The target is a bacterial winged helix-turn-helix domain-containing protein: MFKERREYMTELNPFKDNDPAIIQRLVFNLLNKGGKYSSADISIKLHISDPRGHIAKLRQKGVPILDEWCVSELGNRYKRYFIL

The starting antibody Fv, numbered sequentially along each chain: VH: QVQLVQSGAEVKKPGASVKVSCKASGYTFTDYLINWVRQAPGQGLEWMGWIVPDNGETNYAQKVQGRVTMTADTSTSTAYMDLRSLRSDDTAVYYCARGLYHDGIIIPGYMTVWGQGTTVTVSS VL: DIVMTQTPLSLSVTPGQPASISCKSSQSLLVNGLYNDLYWYLQKPGQPPQLLIYEASYRFSGVPDRFSGSGSGTDFTLKISRVEAEDVGIYYCMQGVNLLGTFGQGTKVEIK

Predicted starting complex, target first:
Amino acid sequence: MFKERREYMTELNPFKDNDPAIIQRLVFNLLNKGGKYSSADISIKLHISDPRGHIAKLRQKGVPILDEWCVSELGNRYKRYFIL
Amino acid sequence: QVQLVQSGAEVKKPGASVKVSCKASGYTFTDYLINWVRQAPGQGLEWMGWIVPDNGETNYAQKVQGRVTMTADTSTSTAYMDLRSLRSDDTAVYYCARGLYHDGIIIPGYMTVWGQGTTVTVSS
Amino acid sequence: DIVMTQTPLSLSVTPGQPASISCKSSQSLLVNGLYNDLYWYLQKPGQPPQLLIYEASYRFSGVPDRFSGSGSGTDFTLKISRVEAEDVGIYYCMQGVNLLGTFGQGTKVEIK
């Protein structure tokens, strides 16, 4: 334990959003298990606020994340993300 | 505020068993996994295995496979490590440490919270 | 089984000087070409270990920026740009590939 770390930890938000590399690994592992997930699905399953930013970073790293357009029951278009 | 508190020191004879407890507080116990790591006197860290309290899934290091059982009681937020057929080289400080578990995704090496350690001495 | 080898095993450093610790694995720790499942821990005297670095190069929250990790595949390095008295302890690398765990032997860092 470091002096700065101890003082800093008492004021930190405990949410996982503070560790973006871990969040990206969670998103990758979710998609890599198979299945197709909308941004909302990913947000709910992983308790994160911006899956699309993490998907973009993963794509920049060369992850073959595909997407497809879907239509909701209300007629709104949205994307689902997946890895083959 | 997040903490893991372990049971007290144990002195055992060869051939006995020991059960170390690790009580979690300050977070949702079933949202994470618990690793067990030991350290013999003057030696390095040795990973023993992990348990996922949410579903009881475990994974053990090959060196202790067959002698160790890791369990969790979700009603008391407590993990347990039971080591059987004790030998003198099982003398160590035993740590529990919280790893990441999230909807079937397991990251055991991301150990951000550690217990204080439990000394287990095995001597005749 | 993945073997983790640290060098040196002991390091004596004048305060304010840099330190460098090597960790080599018998197999690549680069998972799916995306992340190295390699961690660095510090165990200060009389304390449990604490996480410093995850995924080879990311500092855990609250870790001072004088600590840096680098490397990929089988060769990894932890650097301390200016060693302070509070940095004394044993440093361990650790791999988590295939949901297993393996620590290196440890590197004792002491002053003087």

All structures and binding effects here are computed predictions that experiments would have to confirm.

Problem. Light-chain Asp37 forms a salt bridge with target Arg25. Does D37G compromise binding relative to the starting design, our first reference?

Solution. No, predicted binding is about equal, and the reference stays. Glycine makes no steady contact and the pose shifts. This bridge appears dispensable.

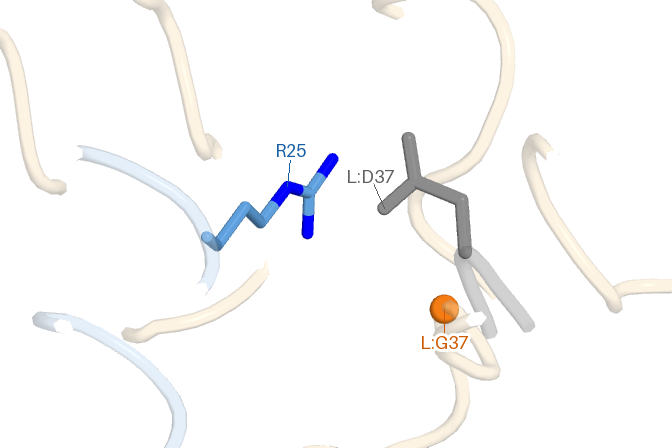
Light-chain D37G beside target Arg25, with the old side chain gray, the new orange and the target blue. The close-ups each come from a single predicted structure, whose polar contacts are dashed; the description keeps to bonds found in a majority of the models.

Problem. Heavy-chain Tyr32 has no steady target contact. Assume Y32Q is introduced. Is binding predicted to drop?

Solution. No, it is predicted to rise, and this mutant becomes the reference. Glutamine packs against target Pro14, while a shifted pose adds hydrogen bonds from heavy-chain Gly26 to target Glu11, backbone to backbone, and from light-chain Tyr54 to target Asp19. The slimmer side chain may permit this reseating.

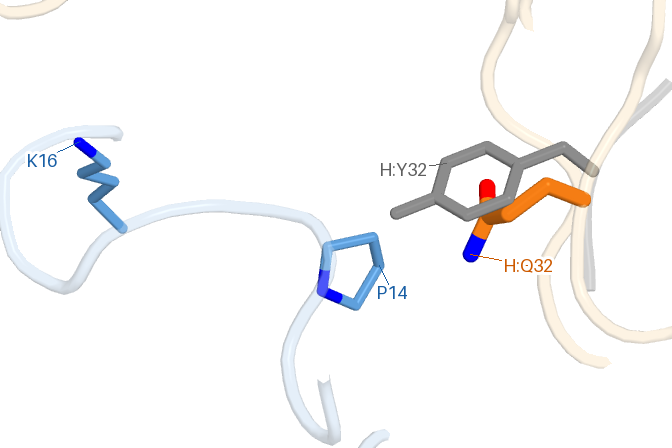
Heavy-chain Y32Q near target Pro14 and Lys16.

Problem. Heavy-chain Asp103 pairs with target Lys45, and its backbone hydrogen-bonds to target Lys33. Light-chain Ser61 grazes target Asn18. How would D103N with S61L change the interaction?

Solution. They are predicted to weaken it, leaving no reliable pose. Losing the charge opposite Lys45 is a plausible cause, though neither mutation is tested alone.

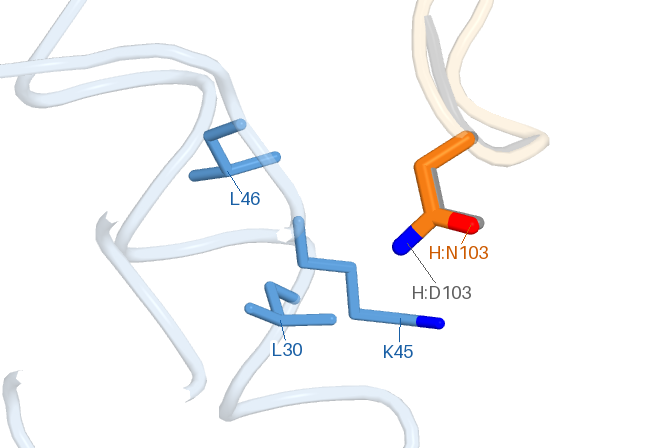
Heavy-chain D103N, overlaid on the earlier pose, near target Leu30, Lys45 and Leu46.

Problem. Light-chain Asp37 pairs with target Arg25, while light-chain Tyr54 hydrogen-bonds to target Asp19 and touches Ile22. Is the D37S, Y54R mutant a better binder than the reference?

Solution. No, it is predicted to be far poorer and cannot be placed confidently. Since removing Asp37 was tolerated earlier, suspicion falls on Y54R: arginine could pair with Asp19 but lacks the ring's packing surface.

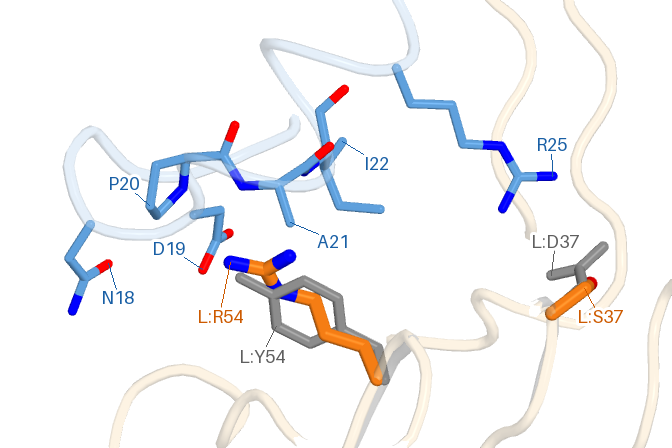
Light-chain Y54R and D37S, overlaid on the earlier pose, near target Asp19, Ile22 and Arg25.

Problem. Heavy-chain Ile105 rests against target Leu26 and Asn29. Does the I105Y mutant bind more tightly than the reference?

Solution. Yes, it is predicted to, and it becomes the reference. Tyrosine keeps both contacts and adds packing and a hydrogen bond to target Arg25, which also gains a salt bridge with light-chain Glu55. A ring with a polar tip seems suited to this partly hydrophobic, partly charged patch.

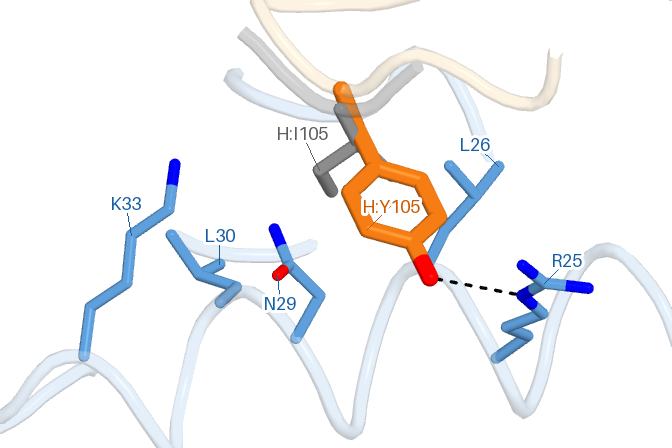
Heavy-chain I105Y near target Arg25, Leu26 and Asn29.

Problem. Heavy-chain His102 touches target Pro14, Phe15, Leu26 and Leu46, hydrogen-bonding to the Leu46 backbone. Heavy-chain Tyr110 touches target Ile22. Would you expect H102Y with Y110R to destabilise the complex?

Solution. Yes, the predicted loss is large, and no dependable pose emerges. Tyrosine may crowd the histidine's site, or arginine may put charge against hydrophobic Ile22.

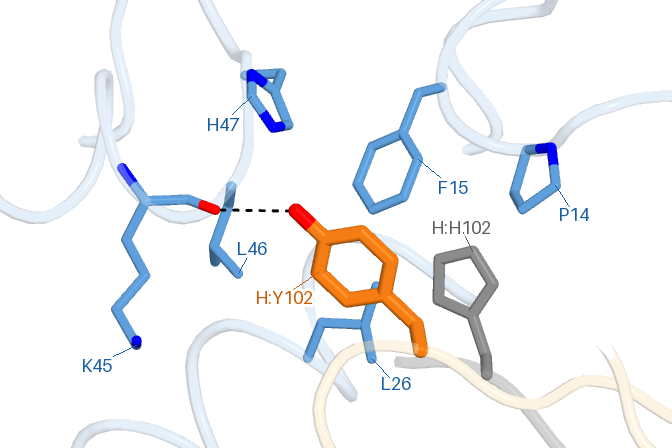
Heavy-chain H102Y near target Pro14, Phe15, Leu26 and Leu46.

Problem. Light-chain Tyr35 lies against target Arg25, and light-chain Tyr54 against target Asp19 and Ile22. Does Y35D with Y54D compromise binding?

Solution. Yes, predicted binding falls sharply and the pose becomes uncertain. Two aromatic surfaces disappear, and the new Asp54 may repel target Asp19.

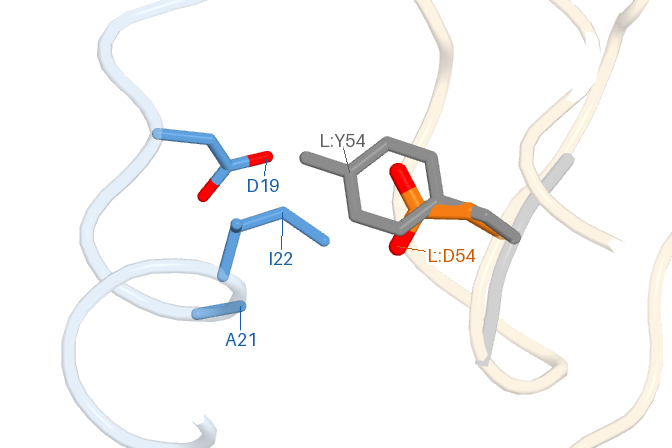
Light-chain Y54D, overlaid on the earlier pose, near target Asp19, Ala21 and Ile22.

Problem. Assume light-chain Tyr35, which touches target Arg25, instead receives Y35F alone. Is binding predicted to drop?

Solution. No, it is predicted to stay about level, so the reference stands. In a shifted pose, phenylalanine contacts target Gln24, Arg25 and Phe28. The hydroxyl seems unnecessary, but the wider contact brings no clear gain.

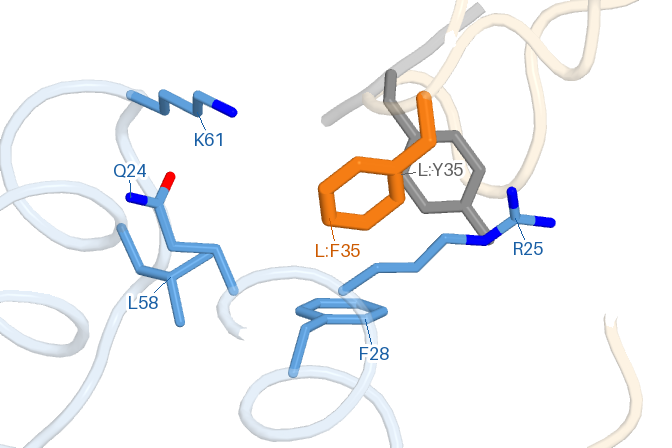
Light-chain Y35F near target Gln24, Arg25 and Phe28.

Problem. Heavy-chain Arg98 has no steady target contact, and heavy-chain Ile107 rests against target Arg25. How would R98T with I107H change the interaction?

Solution. They are predicted to weaken it greatly, leaving the pose unresolved. Histidine may fit poorly against Arg25, or losing Arg98 may reshape the CDR-H3 loop from its base.

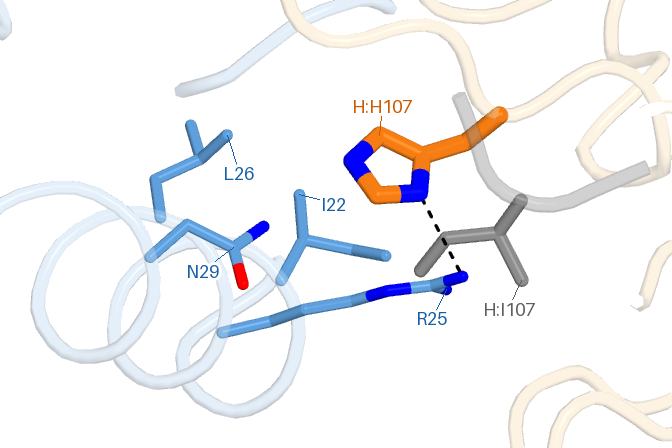
Heavy-chain I107H near target Ile22, Arg25, Leu26 and Asn29.

Problem. Heavy-chain Tyr101 has no steady contact, heavy-chain His102 touches target Pro14, Phe15, Leu26 and Leu46, and light-chain Tyr35 touches target Arg25. Is the mutant combining Y101H, H102V and Y35F a better binder than the reference?

Solution. Yes, it is predicted to be, and all three mutations enter the reference. His101 makes no steady contact, Val102 keeps only the leucines, and Phe35 again adds target Gln24 and Phe28. Compact, nonpolar valine may suit the leucines, but its contribution is not isolated.

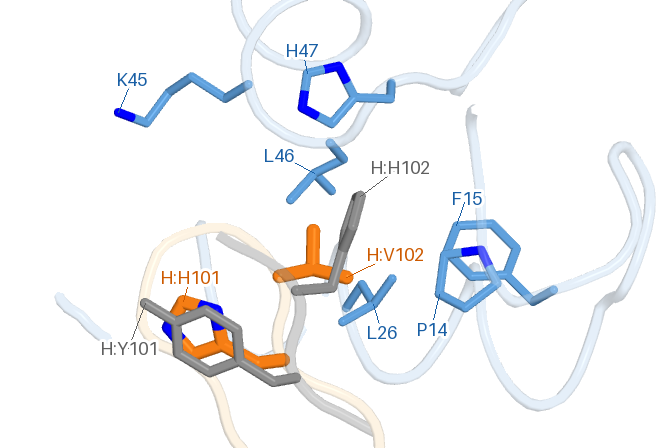
Heavy-chain H102V and Y101H near target Pro14, Phe15, Leu26 and Leu46.

Problem. Heavy-chain Leu100 sits against target Pro14 and Ile22. Does the L100F mutant bind more tightly than the reference?

Solution. No, it is predicted to bind far less tightly. Phenylalanine reaches target Phe15, Ile22 and Leu26, but the pose shifts, and heavy-chain contacts with target Glu11 and Pro14 are lost. The larger ring may push the antibody off that loop.

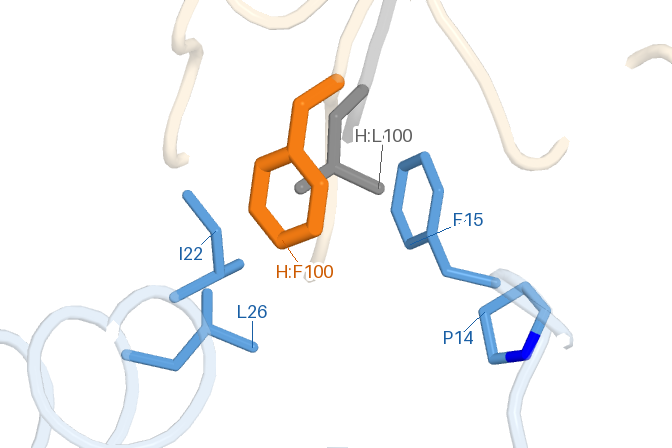
Heavy-chain L100F near target Pro14, Phe15, Ile22 and Leu26.

Problem. Heavy-chain Ile107 lies against target Arg25. Would you expect I107E to destabilise the complex?

Solution. Yes, the predicted destabilisation is severe. Glutamate forms a salt bridge with Arg25, but heavy-chain Tyr105 loses its packing there, and contacts with target Glu11 disappear. This arginine already has acidic partners, so another probably cannot repay the cost of burying a charge.

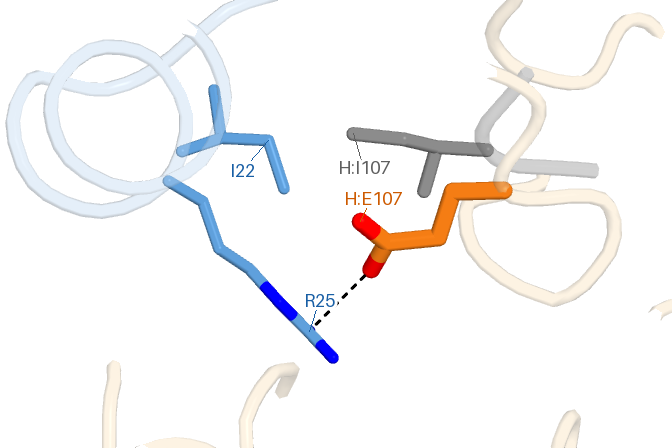
Heavy-chain I107E near target Ile22 and Arg25.

Problem. Heavy-chain Val102 touches target Leu26 and Leu46, and heavy-chain Asp103 pairs with target Lys45. Does V102P with D103N compromise binding?

Solution. Yes, predicted binding is much weaker. Proline keeps only Leu26, while asparagine loses the salt bridge and merely brushes target Leu30, Lys45 and Leu46. Both mutants containing D103N fare poorly, suggesting the charge matters, although proline may also distort the loop.

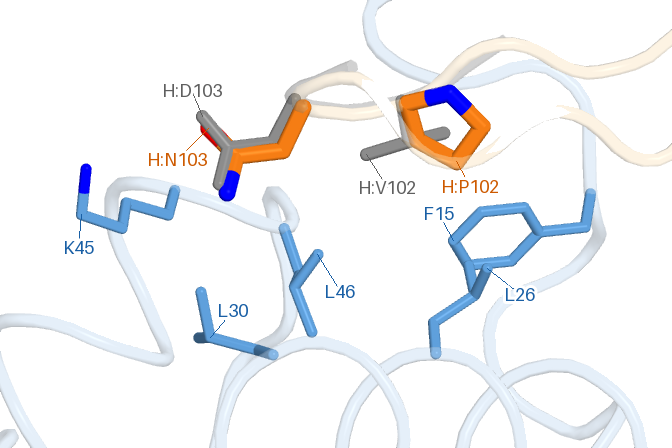
Heavy-chain D103N and V102P near target Leu26, Leu30, Lys45 and Leu46.

Problem. Light-chain Phe35 contacts target Gln24, Arg25 and Phe28. Assume F35L is introduced. Is binding predicted to drop?

Solution. Yes, it is predicted to drop. Leucine keeps Arg25 and gains target Ala21, but gives up Gln24 and Phe28. A flat ring, whether tyrosine or phenylalanine, seems to fit this helix face better.

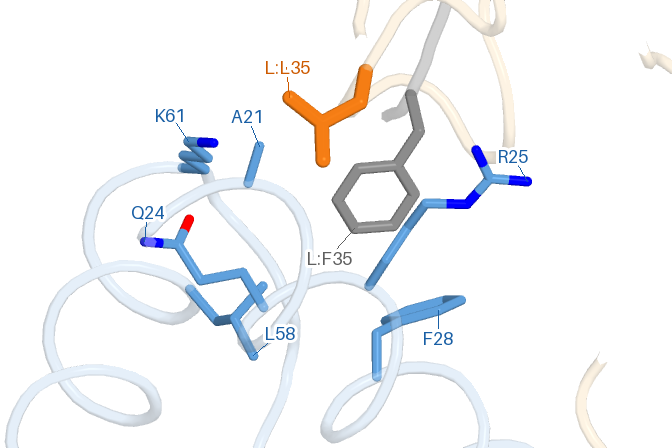
Light-chain F35L near target Ala21, Gln24, Arg25 and Phe28.

Problem. Light-chain Asn32 touches target Phe28. How would N32V change the interaction?

Solution. Little change is predicted, and the reference stays. Valine touches the same ring, and heavy-chain Tyr110 gains contact with target Phe15. Simply making this position nonpolar appears insufficient.

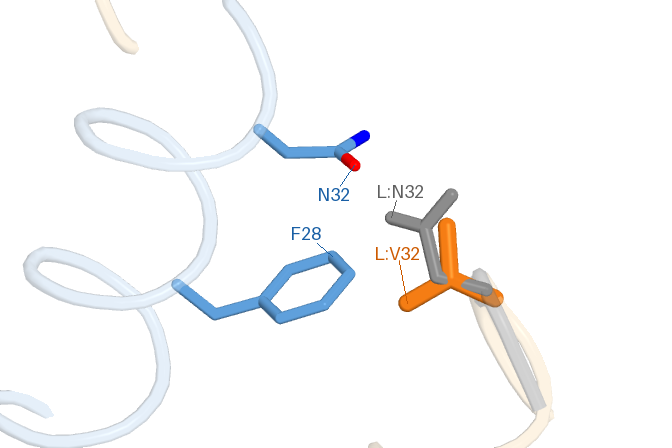
Light-chain N32V near target Phe28 and the target's own Asn32.

Problem. Light-chain Asn32 touches target Phe28, while light-chain Leu99 has no steady target contact. Is the N32L, L99G mutant a better binder than the reference?

Solution. Yes, it is predicted to be better and becomes the reference. Leu32 spans target Phe28 and Asn29, while Gly99 makes no steady contact. Leucine's longer reach may supply packing that valine cannot, though an indirect effect of glycine remains possible.

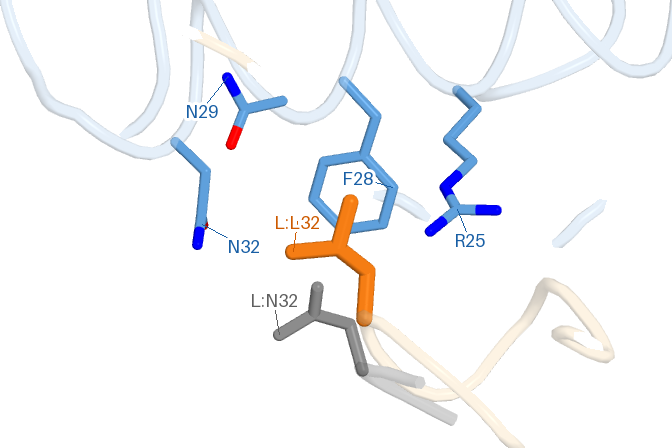
Light-chain N32L near target Phe28 and Asn29.

Problem. Light-chain Glu55 touches target Ala21 and forms a salt bridge with target Arg25. Does the E55D mutant bind more tightly than the reference?

Solution. No, it is predicted to bind less tightly. Aspartate keeps the Ala21 contact but loses the bridge, probably because it is one carbon shorter.

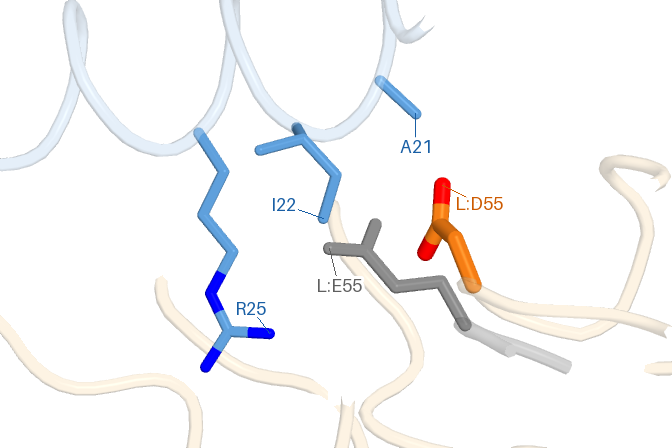
Light-chain E55D near target Ala21, Ile22 and Arg25.

Problem. Light-chain Tyr54, a framework residue, covers target Asp19, Ala21 and Ile22, hydrogen-bonding to Asp19. Would you expect Y54V to destabilise the complex?

Solution. Yes, the complex is predicted to be less stable. Valine retains only Ile22. Together with the arginine and aspartate mutants, this suggests that the site favors tyrosine's broad ring and hydroxyl.

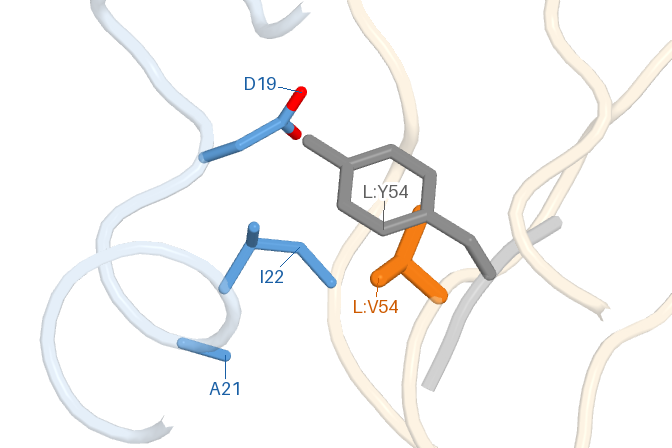
Light-chain Y54V near target Asp19, Ala21 and Ile22.

The best design carries heavy-chain Y32Q, Y101H, H102V and I105Y with light-chain N32L, Y35F and L99G. It has a confidently modelled interface and is predicted to bind far better than the start.

Its sequence is: VH: QVQLVQSGAEVKKPGASVKVSCKASGYTFTDQLINWVRQAPGQGLEWMGWIVPDNGETNYAQKVQGRVTMTADTSTSTAYMDLRSLRSDDTAVYYCARGLHVDGYIIPGYMTVWGQGTTVTVSS VL: DIVMTQTPLSLSVTPGQPASISCKSSQSLLVLGLFNDLYWYLQKPGQPPQLLIYEASYRFSGVPDRFSGSGSGTDFTLKISRVEAEDVGIYYCMQGVNGLGTFGQGTKVEIK

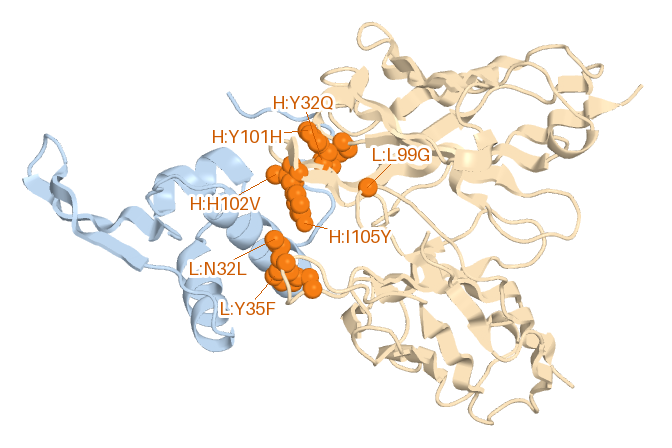
The final complex, with the target pale blue, the binder pale orange and the mutated side chains as orange spheres.

The predictions favor a binder that surrounds target Arg25, using tyrosine at heavy-chain 105, isoleucine at heavy-chain 107, an aromatic ring at light-chain 35 and glutamate at light-chain 55. Along the same helix, they favor light-chain Tyr54 against target Ala21, Ile22 and neighbouring Asp19, and possibly light-chain Leu32 against target Phe28 and Asn29. In the heavy chain, they prefer glutamine at 32 beside target Pro14, moderately sized nonpolar side chains at 100 and 102, and probably aspartate at 103 opposite target Lys45.

They argue against extra bulk at heavy-chain 100, an acid at heavy-chain 107, a shorter acid at light-chain 55, and removing the rings at light-chain 35 and 54.